Side-chain changes in a minibinder against YtxJ

The target was the bacillithiol system redox-active protein YtxJ from Flavobacteriales.

Target sequence: MNWKHLTSLADLDKAISASDLGTVVLFKHSTRCSVSRIALKMFEQGWDDSLNDVTAYYLDLLENRPVSAAIGEKLNIEHQSPQMLILKNGHVTHHANHHAIDVNTVKNYL

Starting binder sequence: RRVRIAIDTSKADKDAPPSELVPVDAYLFDRNGMSRLTATRRGNTVTARDARGNVFVFPLPGDDDVWIFDVEIPQ

Predicted complex (target, then binder):
């Protein structure tokens, strides 16, 4: 699995624009939280070849507070940590928080 | 029935002797959601207990900080 990293507002704009061409996933991760570390590990382990055309973006919440805030504002989503967002055509079609994050859900939005 | 158990050893005391019990974070995932387990590491083995007294024992081969196990429970 190959992560793209969200470290700027420009990166977020690229991710939103890419969702016009295919399914985009944003994964918001808190690097010091066990629940978040476990959710990320499970997400990565479940990522298979059926998702090869999905573009996945990783956001380190501790290092990128302004990007996290912009996600909430631009996409009208209440912040949670960890949080997985599925984007299509410039908007969120699904989101999941905490232990509800399941990589198999992405397969329903291809 | 299948459950998934996750163990995070990233915060465990790395200087502890191999014979010492060291607390670690552990969670059980089933159809009802996520629940916390009481877990300790001893050397390369984690023992976890749920609130009902079920005991789970896992080897931790290697240097990863997060471990995921699929477990079958009769019932």
């Amino acid at each position: 699995m190959n992560w793209k990293h969200l470290t700027s507002l420009a990166d977020l704009d690229k991710a939103i624009s890419a969702s016009d061409l295919g399914t985009v996933v944003l994964f918001k991760h808190s690097t010091r939280c066990s629940v978040s570390r476990i959710a990320l590990k499970m997400f990565e382990q479940g990522w298979d070849d059926s998702l090869n055309d999905v573009t996945a973006y990783y956001l380190d919440l501790l290092e990128n507070r302004p990007v996290s805030a912009a996600i909430g504002e631009k996409l009208n989503i209440e912040h949670q940590s960890p949080q997985m967002l599925i984007l299509k055509n410039g908007h969120v079609t699904h989101h999941a928080n905490h232990h509800a994050i399941d990589v198999n859900t992405v397969k329903n939005y291809l | 029935r299948r459950v998934r158990i996750a163990i995070d050893t990233s915060k465990a005391d790395k200087d502890a002797p191999p014979s010492e019990l060291v607390p670690v974070d552990a969670y059980l995932f089933d159809r009802n959601g996520m629940s916390r387990l009481t877990a300790t590491r001893r050397g390369n083995t984690v023992t976890a207990r749920d609130a009902r007294g079920n005991v789970f024992v896992f080897p931790l081969p290697g240097d990863d900080d997060v471990w995921i196990f699929d477990v079958e429970i009769p019932q």

All structures and binding effects described here were computed, and none was measured.

The first candidate combined G33V and I68E and ranked far lower than the starting design. In the binder, Gly33 on strand 3 had only grazed target His99, while Ile68 on strand 7 had rested against target Lys41 and Met42. No reliable pose emerged. A charge beside the nonpolar methionine may have been costly, but the two changes were not separated.

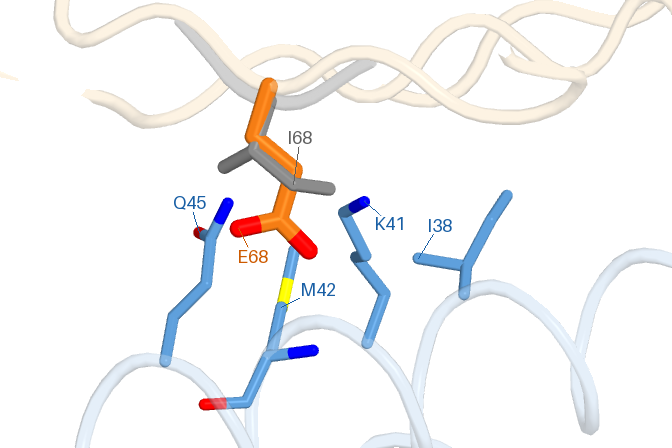
I68E laid onto the earlier pose near target Ile38, Lys41, Met42 and Gln45, with the old side chain gray, the new one orange and target residues blue. These views use one predicted model apiece and draw its polar contacts as dashes; the text goes by what most predictions agree on, which may be fewer bonds.

D25A with V66F was strongly disfavored by the calculation. Binder Asp25 on strand 2 had hydrogen-bonded to target Ser34, and binder Val66 on strand 7 had nestled among target Arg37, Ile38 and Lys41. The candidate could not be placed confidently. Alanine cannot make that side-chain bond, and phenylalanine may have crowded the target helix.

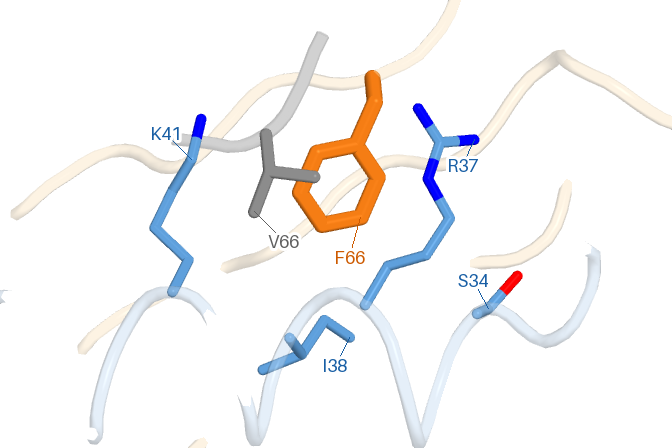
V66F with target Ser34, Arg37, Ile38 and Lys41.

A6D alone was computed to be highly unfavorable. The methyl group of binder Ala6, on strand 1, had lain against target Ile38, and with aspartate the pose became uncertain. A larger, charged group probably fitted poorly against this hydrocarbon side chain.

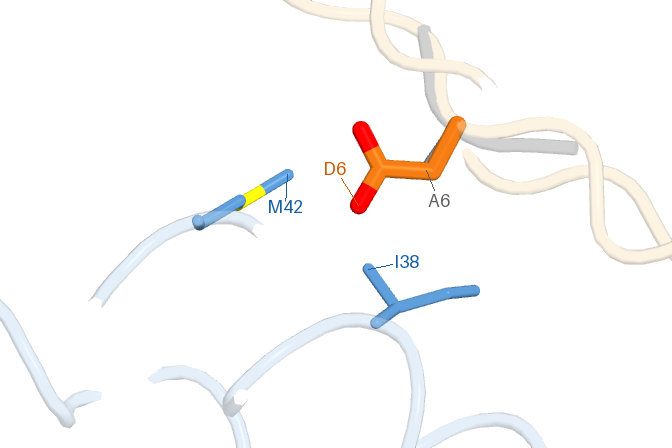
A6D laid onto the earlier pose, with target Ile38 and Met42.

The pair Y27F and G33N ranked higher and became the running best. Binder Phe27 on strand 2 covered target Val35 and Ile38 as tyrosine had, and binder Asn33, like glycine, only brushed target His99. Dropping a hydroxyl may have suited the nonpolar patch, although neither change could be credited alone.

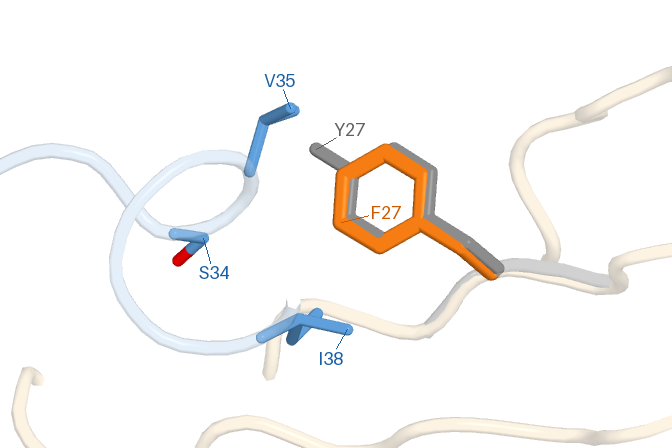
Y27F with target Ser34, Val35 and Ile38.

Two loop changes, D64E and D65K, left the ranking about the same and were not kept. Binder Glu64 preserved the salt bridge to target Lys41, whereas binder Lys65 lost the one to target Arg37 and found no lasting partner. That second bridge therefore appeared dispensable here.

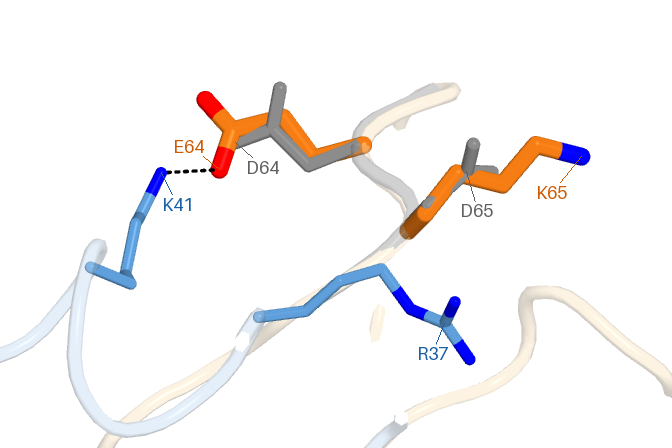
D64E and D65K with target Arg37 and Lys41.

F29Y was favored by the calculation and carried forward. On binder strand 2, Tyr29 met the same target residues as phenylalanine: Ile38, Met42 and His99. The ring preserved the nonpolar contact, and its hydroxyl may have suited the more polar surroundings of the histidine, but the contacts did not explain the gain.

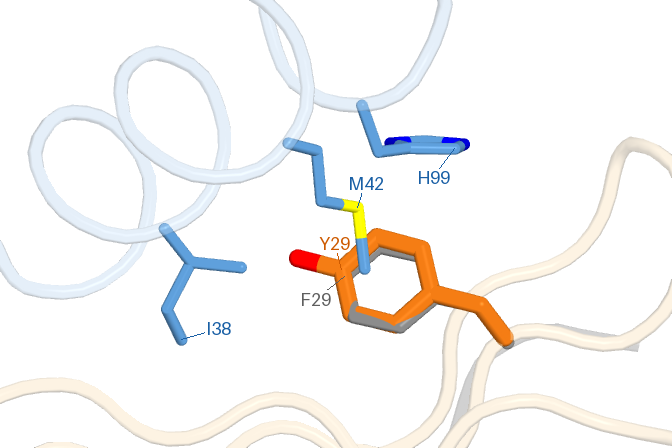
F29Y with target Ile38, Met42 and His99.

With R41L and D65E, the design was more likely to bind, by the model, and both entered the running best. Binder position 41, on strand 4, had no persistent target contact before or after. Binder Glu65 retained the salt bridge to target Arg37, while binder Ser10 lost a hydrogen bond to that arginine. These contacts offered no clear reason for the improvement.

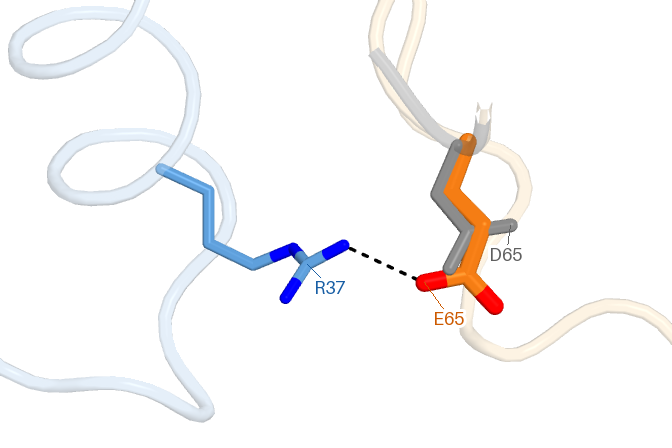
D65E with target Arg37.

A6F ranked far below the running best. Where binder Ala6 had fitted against target Ile38, phenylalanine gave no dependable pose. Since a nonpolar ring fared badly just as aspartate had, limited room seemed a better explanation than charge alone.

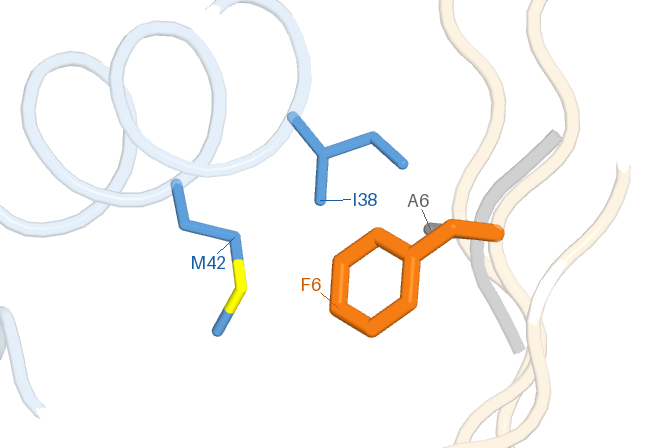
A6F with target Ile38 and Met42.

F27A was computed to be unfavorable. Binder Ala27 no longer reached target Val35 or Ile38. Binder Met34 also lost its contact with target Val35, and binder Val66 its backbone hydrogen bond to target Lys41, suggesting that the ring helped seat other parts of the sheet.

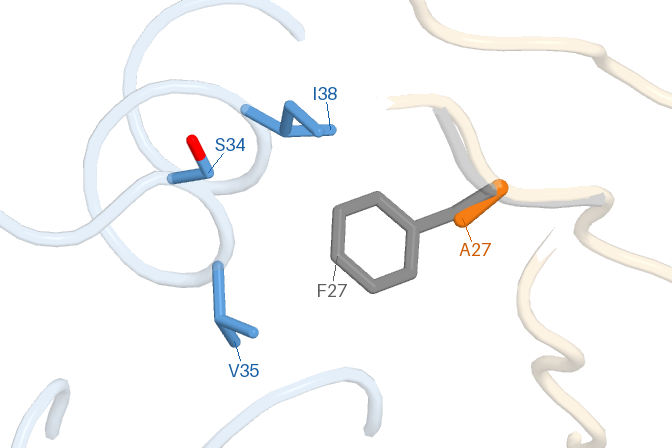
F27A with target Ser34, Val35 and Ile38.

Y29V together with V66E was strongly disfavored. Binder Val29 still touched target Met42 but not Ile38 or His99. Binder Glu66 gained a salt bridge to target Arg37 while giving up target Ile38 and the backbone hydrogen bond to target Lys41. Elsewhere in the binder, Ser10 regained its bond to target Arg37, Ile68 reached target Ile38, and Arg4 parted from target Met42. The new contacts apparently could not replace the lost nonpolar cover.

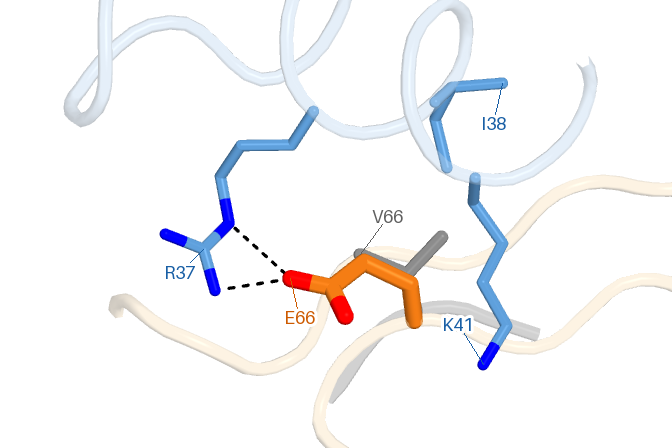
V66E with target Arg37, Ile38 and Lys41.

The F27L candidate ranked lower. Binder Leu27 still lay against target Val35 and Ile38, so the identity of its partners did not account for the drop. A broad, flat ring may cover these branched side chains more fully than leucine does.

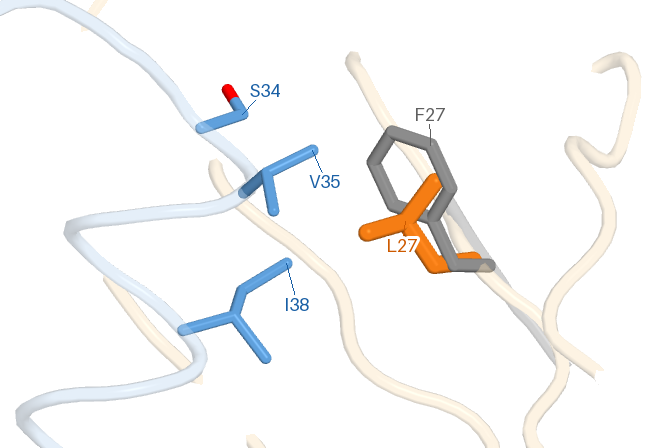
F27L with target Ser34, Val35 and Ile38.

D25E was computed to be roughly neutral and was not retained. Binder Glu25 stayed against target Ser34 but lost the hydrogen bond that aspartate had made. That bond thus seemed to matter little, at least while an acidic side chain remained in contact.

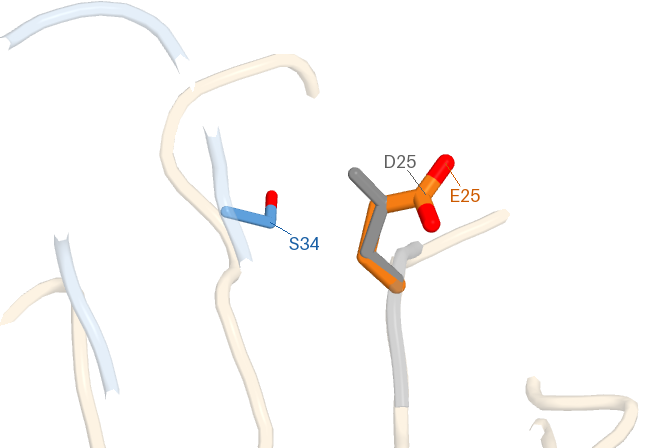
D25E with target Ser34.

By the model, D8M made the design much less likely to bind. On strand 1, binder Asp8 had formed a hydrogen bond to target Ser34 and a salt bridge to target Arg37. Methionine touched both, and target Ile38 as well, but made neither polar interaction. Binder Asp25 also separated from target Ser34 and binder Phe27 from target Val35, although binder Ile68 gained target Gln45. The carboxylate probably anchored this end of the interface.

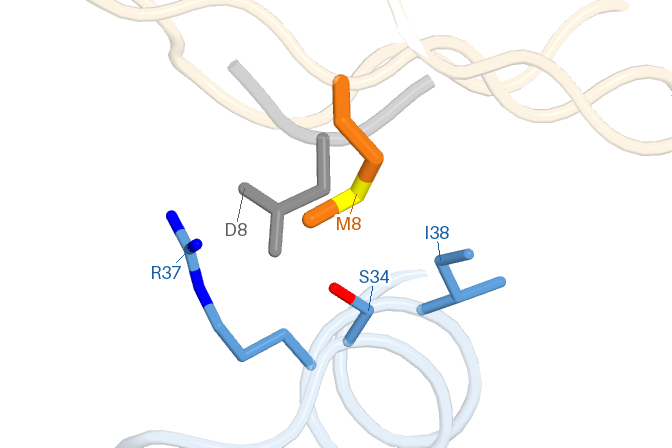
D8M with target Ser34, Arg37 and Ile38.

The calculation heavily disfavored A6L. Leucine might seem a natural partner for target Ile38, yet putting it in place of binder Ala6 left no trustworthy pose. Charged, aromatic and aliphatic replacements had all fared alike, consistent with a very tight space.

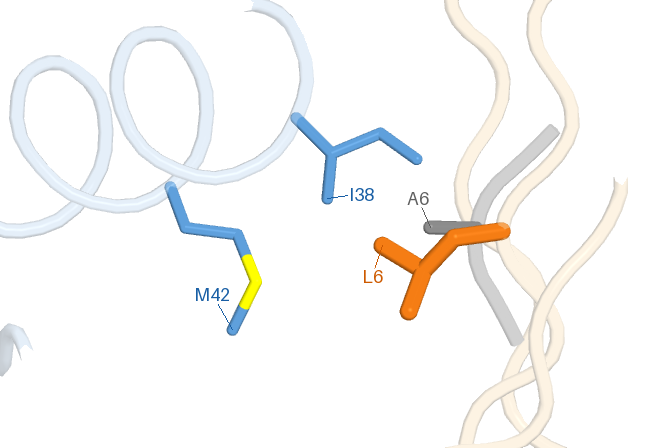
A6L with target Ile38 and Met42.

V66Q and I68W, both on binder strand 7, together ranked far lower. The original valine and isoleucine had lined the target helix from Arg37 to Met42, and the new pair yielded no reliable complex. The polarity of glutamine, the bulk of tryptophan or both could have been responsible.

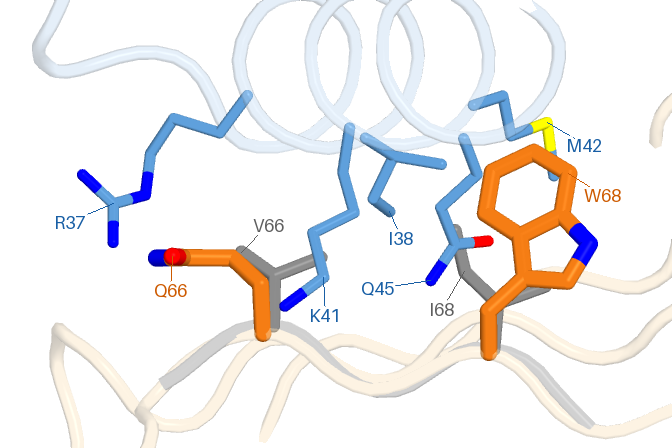
V66Q and I68W laid onto the earlier pose, with target Arg37, Ile38, Lys41, Met42 and Gln45.

F27D was computed to be very unfavorable. Binder Asp27 lost target Val35 and only skimmed Ile38. As with alanine, binder Met34 left target Val35 and binder Val66 lost its backbone bond to target Lys41, though here binder Ile68 picked up target Gln45. The steeper fall suggested that a charge beside this nonpolar patch added to the cost of removing the ring.

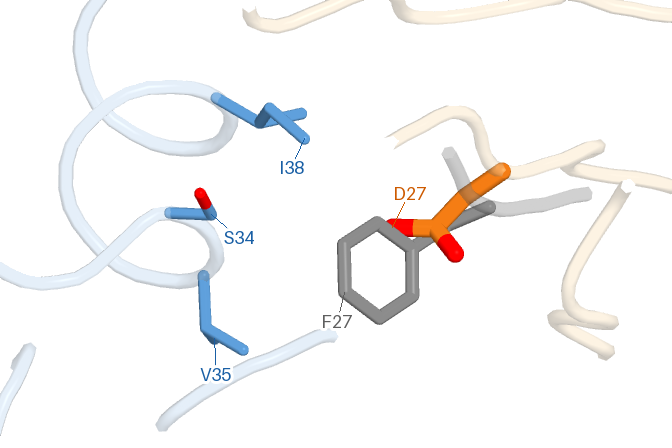
F27D with target Ser34, Val35 and Ile38.

Combining F27L with I68G made binding far less likely, by the model. The pose was too uncertain to assign contacts. Because F27L alone had done less harm, the glycine probably added to the loss, by removing the side chain that met target Lys41 and Met42 or by loosening the binder strand.

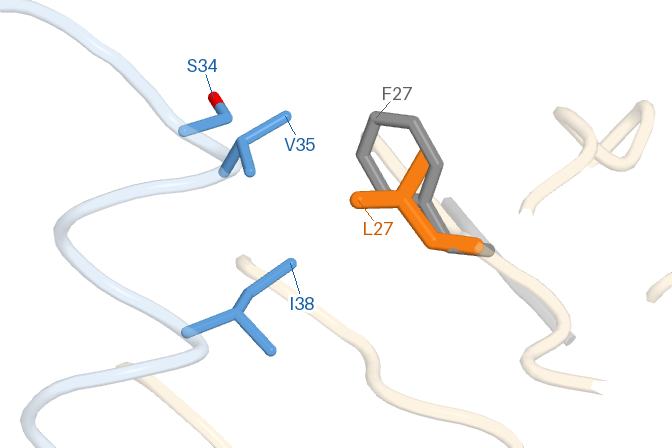
F27L with target Ser34, Val35 and Ile38.

The best design overall carried Y27F, F29Y, G33N, R41L and D65E. It ranked far higher than the starting design, and its interface was predicted with confidence.

Final binder sequence: RRVRIAIDTSKADKDAPPSELVPVDAFLYDRNNMSRLTATLRGNTVTARDARGNVFVFPLPGDDEVWIFDVEIPQ

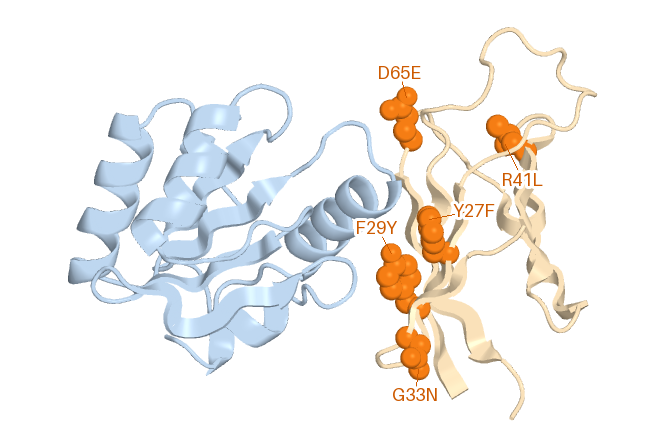
The whole final complex, with the target pale blue, the binder pale orange and the side chains that differ from the start as orange spheres.

Overall, the predictions favored a closely fitting, largely nonpolar binder sheet over target Val35, Ile38 and Met42. In the binder, that meant a small alanine at position 6 and aromatic rings at 27 and 29, with phenylalanine and tyrosine respectively in the best design. Binder Val66 and Ile68 appeared best left branched and nonpolar, although they were altered only alongside other changes.

Among the binder's polar residues, the predictions most clearly favored Asp8, paired with target Ser34 and Arg37. Binder position 25 accepted either acid, and the loop at 64 and 65 tolerated change. The choices to avoid, by the calculation, were enlarging binder position 6, replacing the ring at 27 with a smaller or charged group, trading the acid at 8 for a nonpolar side chain and, less certainly, shrinking position 29 or placing polar, bulky or glycine residues on the contact face of strand 7.